Designing a nanobody against UPF0237 protein RUM_06200

The starting design is a 120-residue nanobody that lies across the strands of its target, UPF0237 protein RUM_06200, and against the target's last helix and C-terminal tail. All structures and binding outcomes described here are computed rather than measured.

Target sequence: MRAVVTVIGKDNVGILHQVSGICAEYRANVIEVTQSVLQDLFAMIMLVDISAMTTDFAVLSDRMNQLGEELGLSIHTMHEDIFNSMHRI

Starting binder sequence: QVQLQESGGGLVQAGGSLRLSCAASGSIVIIFGMGWYRQAPGKEREFVAGIGILGKTDYADSVKGRFTISRDNDTVYLQMNSLKPEDTAVYYCAAKDLLGEGLGGGYSYWGQGTQVTVSS

Co-folded model of the target and the binder:
């Protein structure tokens, strides 16, 4: 089972480190990261294996939301199948 | 600003094959979805096929089993096999980037289209 973490907002030092650190805290394994910076705008998609997680998905999601509020970033966590349903234009 | 350029259209006999490609360029952040739509004269533009950044594909029922979408970074391909006269249309490349709140209300970019004509 996999989840997707999306991050959008003003670029700042250490965003990747902090997001992946939360994943490590809950034993969620980072599979793939895509990130880009356009001027001051940071965007990232992180694919995470949550099969061996020690807590519920909601706990991971809440912690990521808290990080977003602390950093002034839009951070969302969703199941992979939800994310995949959103690419259709 | 993202720009999409289609190529590969043309005239083909029924039962034949064509391969469309579309390259995205310009001020790209992250394109998390790319796909193809088509519009025949006098009809509404309809979805054909889409592919996400994680490789998940989706197809309209009318092309399933005959068309294959694939993606290499910011270039998307549509392999069209067993073409029928009803596949005749202008085919448009489309892309959705990660900008915008909620992902579902994000930006959409469209190519200028490439004509596909299938003769009987």
């Amino acid at each position: 089972m996999r989840a997707v973490v999306t991050v959008i907002g003003k670029d700042n030092v250490g965003i990747l480190h902090q997001v992946s650190g939360i994943c490590a805290e809950y034993r969620a394994n980072v599979i793939e990261v895509t990130q880009s910076v356009l001027q001051d705008l940071f965007a990232m998609i992180m694919l995470v294996d949550i099969s061996a997680m020690t807590t519920d998905f909601a706990v991971l999601s809440d912690r990521m939301n808290q990080l977003g509020e602390e950093l002034g970033l839009s951070i969302h966590t969703m199941h992979e199948d939800i994310f995949n349903s959103m690419h259709r234009i | 600003q993202v720009q999409l350029q289609e190529s590969g259209g043309g005239l083909v006999q029924a039962g034949g094959s064509l391969r469309l490609s579309c390259a995205a360029s310009g001020s790209i952040v992250i394109i998390f979805g790319m796909g193809w739509y088509r519009q025949a004269p006098g009809k509404e533009r309809e979805f054909v096929a889409g592919i996400g950044i994680l490789g998940k594909t989706d197809y309209a029922d009318s092309v399933k089993g005959r068309f294959t979408i694939s993606r290499d970074n910011d270039t998307v391909y549509l392999q069209m096999n067993s073409l029928k006269p009803e596949d005749t249309a202008v085919y448009y490349c489309a892309a959705k980037d990660l900008l915008g709140e909620g992902l579902g209300g994000g930006y959409s970019y469209w190519g200028q289209g490439t004509q596909v004509t299938v003769s009987s």

Numbering is sequential along each chain, with no antibody scheme. In the binder's CDR1, I30 rests on target strand residues T34 to S36 and A43 to I45. CDR2 brings I53 and L54 against target F83 in the helix, while CDR3 adds nonpolar contacts through L98, L99 and L103. Binder Y37, F47, D58 and K96 gather around the tail. Every substitution is made in the binder, and each trial is compared with the best design so far.

In trial 1, introducing F32L/G100S leaves the predicted affinity about the same. In CDR1, F32 contacts target F83, M86 and H87, whereas the smaller leucine keeps only H87. S100 in CDR3 finds no lasting partner. New contacts elsewhere, including binder V29 and L98 with target A43, may compensate. The starting design is retained.

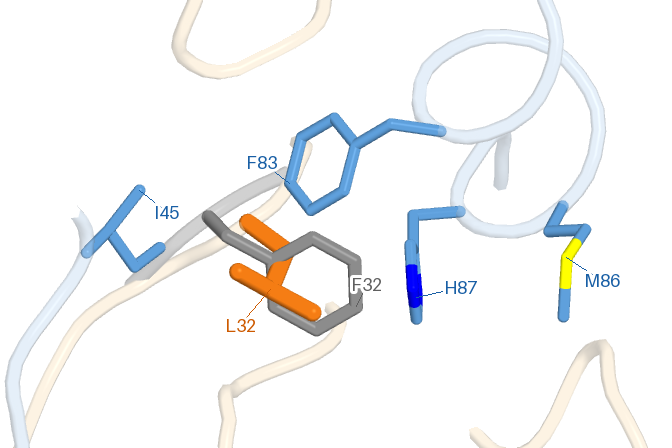
F32L beside target F83, M86 and H87, with the old side chain gray, the new one orange and target residues blue. These views use one predicted model apiece and draw its polar contacts as dashes; the discussion ignores those that don't recur across predictions.

If I51L/I53N is made in trial 2, the binder is predicted to bind worse. In CDR2, I51 only grazes target H87, but I53 lies against target I45 and F83. A polar asparagine plausibly suits that oily patch poorly, although the variant cannot be placed reliably and the two effects cannot be separated.

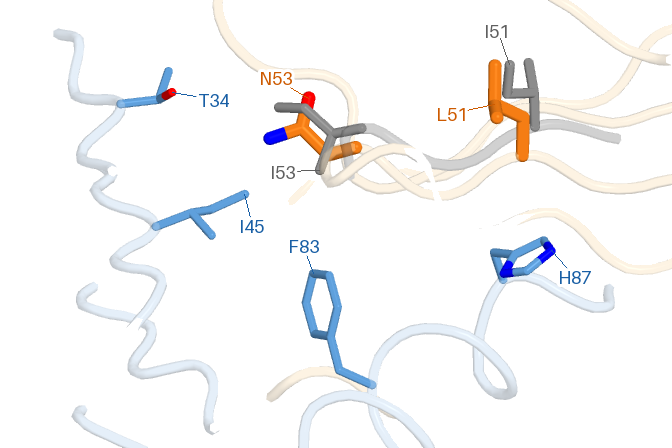
I51L/I53N with target T34, I45, F83 and H87.

For D58Y/G102S, trial 3, the model expects binding to fall. D58 in CDR2 forms a salt bridge with target R88, which neutral tyrosine cannot reproduce. G102 in CDR3 has no stable contact, but serine could restrict the loop's shape. With no dependable structure for the variant, either explanation remains possible.

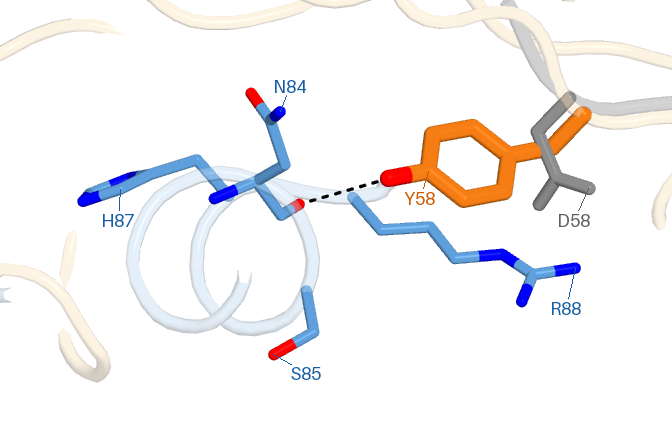
D58Y with target N84, H87 and R88.

Applied in trial 4, I53M is predicted to be detrimental to binding. Methionine is still nonpolar, so the compact, branched isoleucine may simply fit target I45 and F83 better than a long, flexible chain does. The variant's own contacts are uncertain, and the starting design still stands.

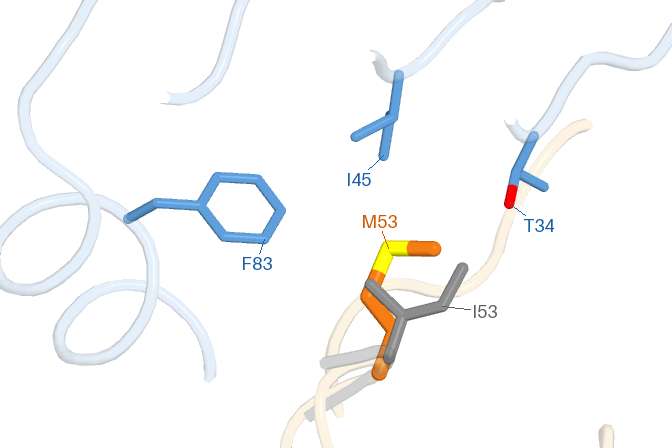
I53M with target T34, I45 and F83.

Once L54F is made in trial 5, the modelled interaction is greatly strengthened. Leucine at this CDR2 position reaches only target F83. Phenylalanine keeps that contact and adds target V4, E32, I45 and L47, so its broad ring appears to fill a mostly hydrophobic space between helix and strands. L54F is carried forward.

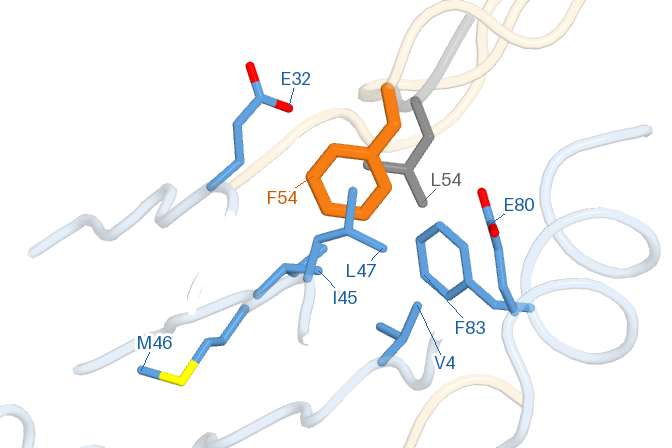
L54F with target V4, E32, I45, L47 and F83.

A94Y, when placed in the best design so far in trial 6, shifts predicted binding unfavorably. At the base of CDR3, alanine touches target I89. Tyrosine keeps this and adds contact with target H87, including a hydrogen bond to its backbone, while binder F32 loses target I45. These contacts do not readily explain the decline, and the variant is dropped.

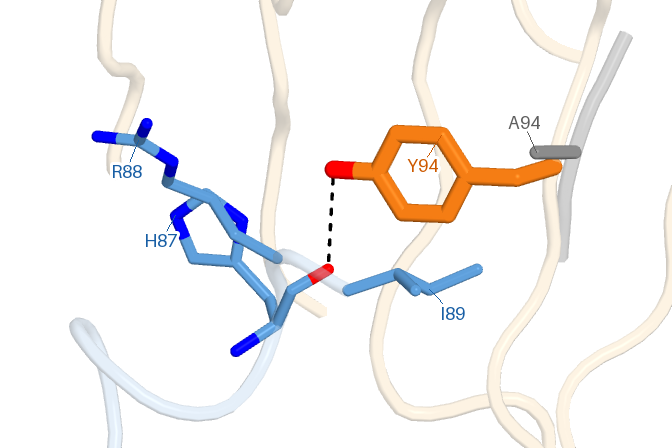
A94Y with target H87, R88 and I89.

Introduced in trial 7, L98F gives a predicted affinity that is severely compromised. The CDR3 leucine rests on target I45, and the ring extends to target T6 and A43 as well. However, binder F32 loses target I45 and F83, and binder K96 loses its hydrogen bond to the backbone of target M86. Extra bulk on the strands may dislodge the binder from the helix.

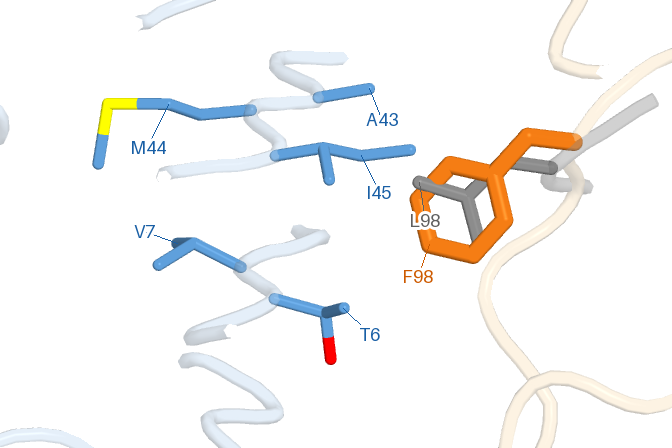
L98F with target T6, A43 and I45.

If L103M is made in trial 8, the binder is expected to bind about equally well. Leucine sits against target M78, whereas methionine only brushes target H76, M78 and M86. A new backbone hydrogen bond between binder G102 and target H76 may offset the looser fit. Leucine is kept.

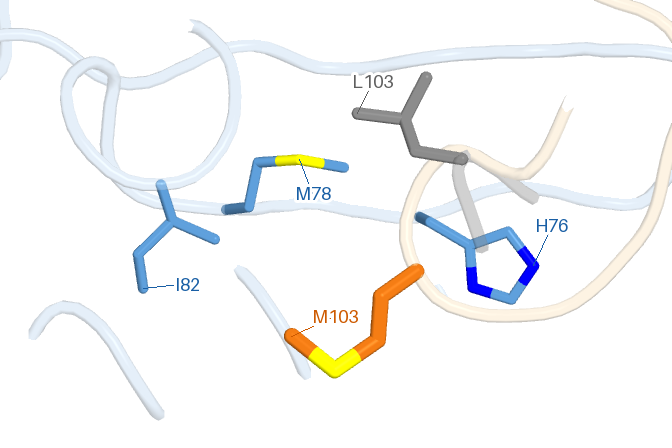
L103M with target H76, M78 and I82, the old binder overlaid on the new pose.

For I30F, trial 9, the model expects binding to fall sharply. Isoleucine nestles across two target strands, touching T34 to S36 and A43 to I45. The variant yields no trustworthy arrangement, but a rigid ring is probably too large for a site already so closely fitted.

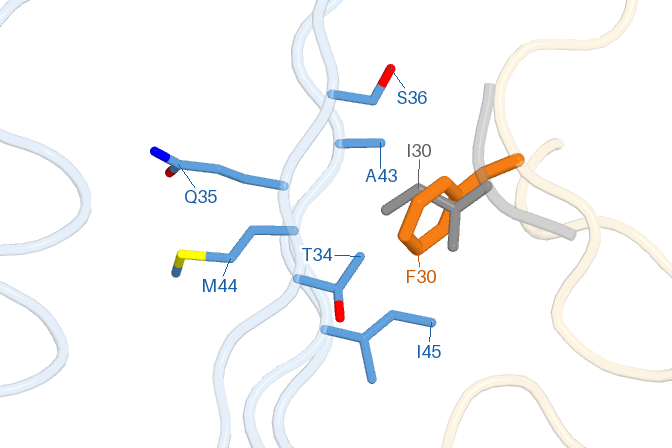
I30F with target T34, S36, A43 and I45.

Applied in trial 10, G33A/I53L/G105D is predicted to be beneficial. The added methyl of A33 in CDR1 turns a glancing touch on target H87 into a firm one. Binder position 53 keeps target T34 and trades target F83 for I45, while D105 in CDR3 makes no persistent contact. Binder E101 also gains a backbone hydrogen bond to target H76. No single substitution can be credited, and all three are carried forward.

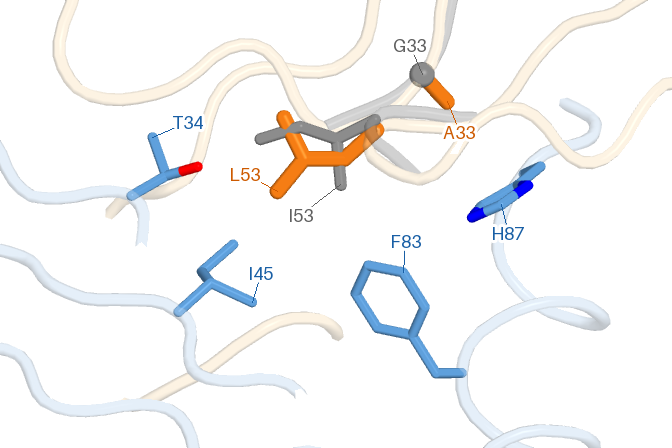
G33A/I53L with target T34, I45, F83 and H87.

Once I28K/V29I/F32Y is made in trial 11, the computed interaction is undermined. Within CDR1, position 28 stays peripheral, I29 adds target A43 but loses the backbone hydrogen bond to target S36, and Y32 adds target H87. Binder K96 and E101 also lose their hydrogen bonds to target M86 and H76. The lost bonds may outweigh the extra packing.

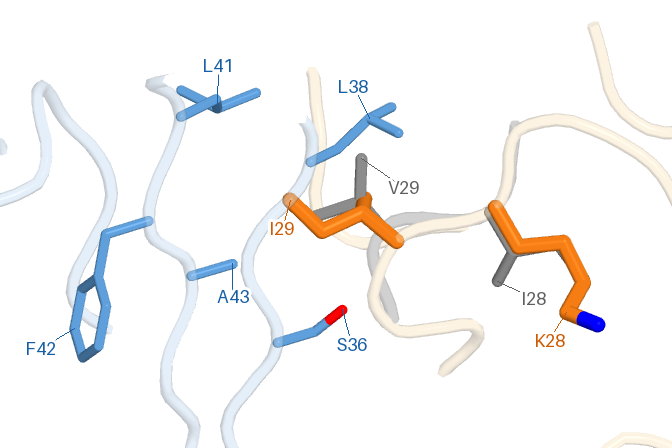
I28K/V29I with target S36, L38, L41 and A43.

F54L/K96R/S108T, when placed in the best design so far in trial 12, shifts predicted binding very unfavorably. It removes the ring spanning the target's helix and strands, and alters two CDR3 residues that touch target I89, of which K96 also bonds to target M86. No reliable complex emerges. Trial 5 makes the missing ring a likely contributor.

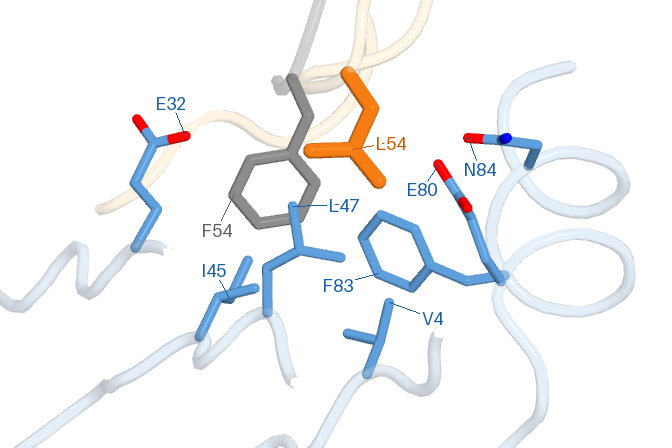
F54L with target V4, E32, I45, L47 and F83.

Introduced in trial 13, F32L/G102S gives a much lower predicted affinity. Binder position 32 leaves target F83 for H87, and binder A33 moves from target H87 to I89. S102 loses glycine's faint touch on target S74 and H76. F32L was tolerated in trial 1, whereas G102S also appeared in the weaker design of trial 3, so the serine or the changed background may be responsible.

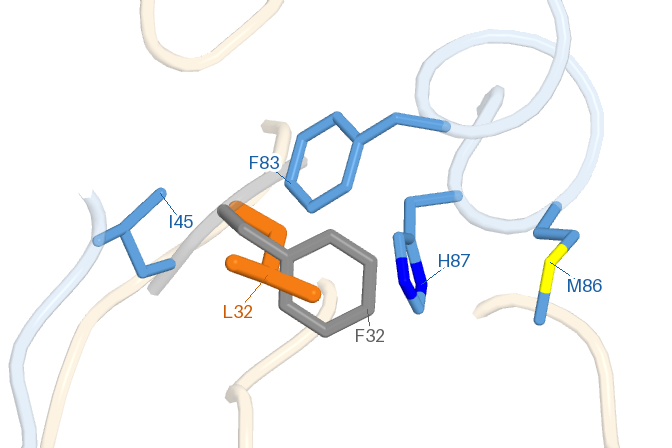
F32L with target I45, F83, M86 and H87.

If F54L/S108T is made in trial 14, the binder is predicted to bind far worse. As in trial 12, the variant has no convincing placement, which shows that K96R is not needed for the drop. Losing the ring's broad hydrophobic contact is again the likelier cause, though threonine beside target I89 is not tested alone.

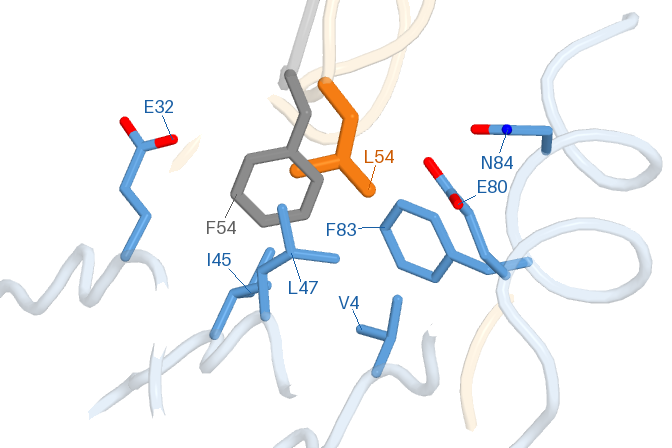
F54L with target V4, I45, L47, F83 and N84.

For K56L, trial 15, the model expects binding to fall steeply. Both side chains at this CDR2 position touch target N84, so the local contacts offer little explanation, although lysine may better suit a polar neighbor. Farther away, binder K96 and E101 lose their hydrogen bonds to target M86 and H76, suggesting a wider disturbance.

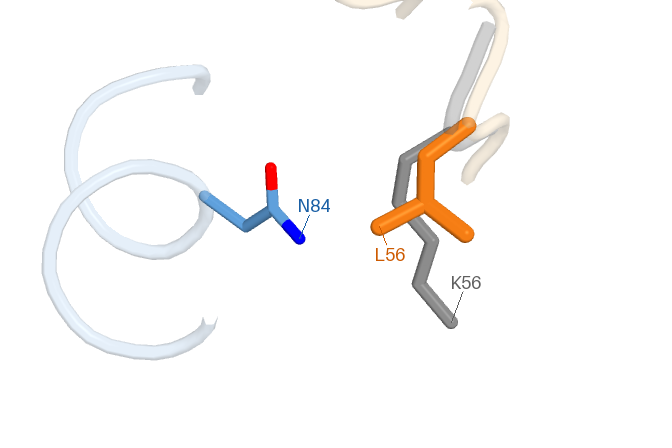
K56L with target N84.

Applied in trial 16, L98I/L99P is predicted to be highly detrimental. In CDR3, L98 lies on target I8 and I45, while L99 just skims target I8. Isoleucine branches close to the backbone and proline constrains it, so the pair may distort the loop, but the modelled complex is too uncertain to tell. The trial 10 design remains the best so far.

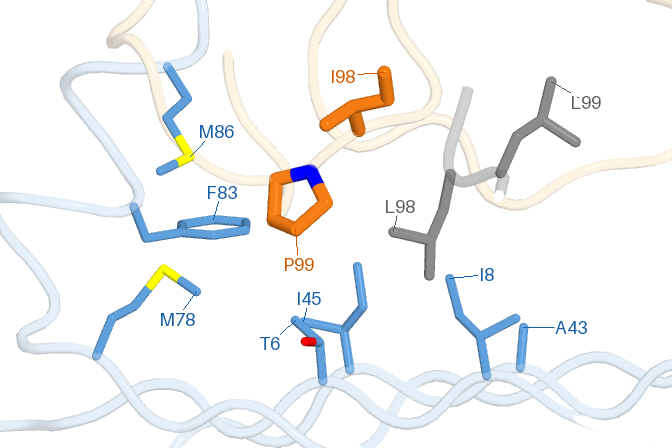
L98I/L99P with target T6, I8, A43 and I45, the variant overlaid on the earlier design's pose.

Once F32Y/A94Y is made in trial 17, the predicted interaction is strengthened. Y32 preserves the aromatic contact with target F83. Where alanine hardly reached target I89, Y94 lies against it and hydrogen bonds to the backbone of target H87, which binder K96 now also contacts. Each substitution appeared earlier in a weaker design, so their value seems to depend on each other or on the surrounding residues. Both are carried forward.

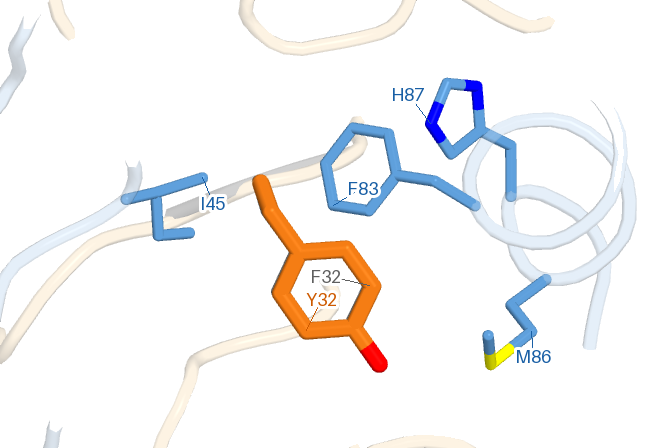
F32Y with target I45, F83, M86 and H87.

L53I/L99F, when placed in the best design so far in trial 18, shifts predicted binding favorably. The restored I53 touches target F83 as well as T34 and I45, and F99 settles on target L41, which leucine only grazed. Both plausibly improve hydrophobic packing, though their shares are unknown. The pair is carried forward.

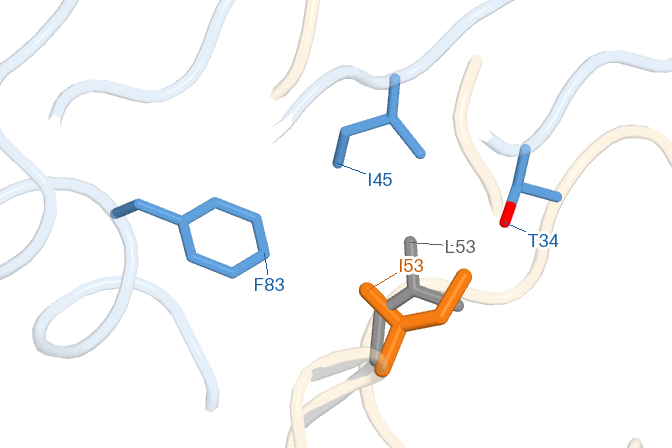
L53I with target T34, I45 and F83.

Introduced in trial 19, V29Q/L98Q gives a predicted affinity that is compromised. Q29 keeps valine's backbone bond to target S36 and adds hydrogen bonds to target S36 and L41. Leucine 98 had touched target T6 and I8, and its polar replacement lies against nonpolar target I8 and I45. Binder I53 loses target I45, and binder E101 loses a hydrogen bond to target S74. The cost of burying an amide may outweigh the new bonds.

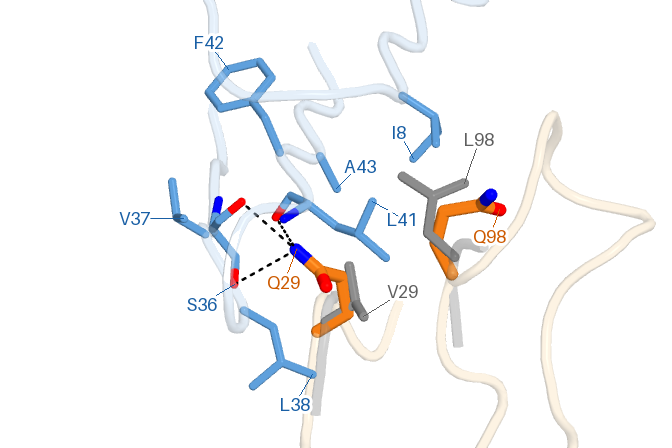
V29Q/L98Q with target I8, S36, L38, L41 and A43.

The best design overall comes from trial 18. It carries F32Y/G33A/L54F/A94Y/L99F/G105D, has a confidently modelled interface, and is predicted to bind far better than the start.

Final binder sequence: QVQLQESGGGLVQAGGSLRLSCAASGSIVIIYAMGWYRQAPGKEREFVAGIGIFGKTDYADSVKGRFTISRDNDTVYLQMNSLKPEDTAVYYCYAKDLFGEGLGDGYSYWGQGTQVTVSS

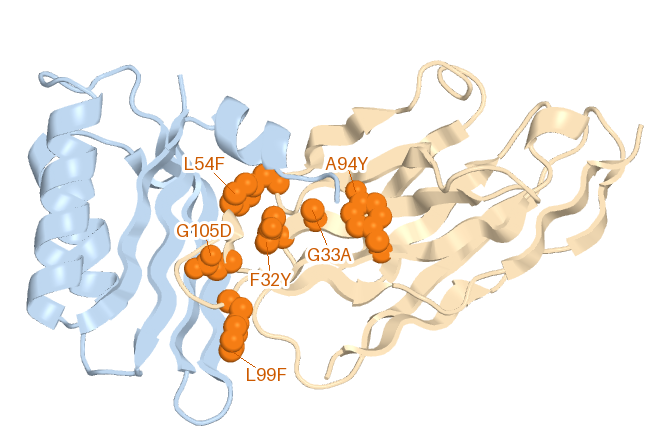
The whole final complex, with the target pale blue, the binder pale orange and side chains that differ from the start as orange spheres.

The predictions favor a binder that covers this target's strands and helix with closely fitted hydrophobic side chains. The clearest preference is phenylalanine at binder position 54, spanning target V4, I45, L47 and F83. Around it, the favored binder has isoleucine at 30, isoleucine or leucine at 53, and leucine at 98. Tyrosine at 32, alanine at 33 and phenylalanine at 99 also fit, with support only from combined substitutions.

Toward the tail, the favored design adds polar anchors: binder D58 pairs with target R88, and binder Y37, Y94 and K96 hydrogen bond to the target backbone, although Y94 is favored only in context. Binder V29 and E101 secure the strands through backbone hydrogen bonds. The predictions argue against phenylalanine at binder positions 30 and 98, methionine at 53, leucine at 56 and, less certainly, polar residues at 53 and 98. They tend to reward added contact when the existing hydrogen bonds and packing survive it.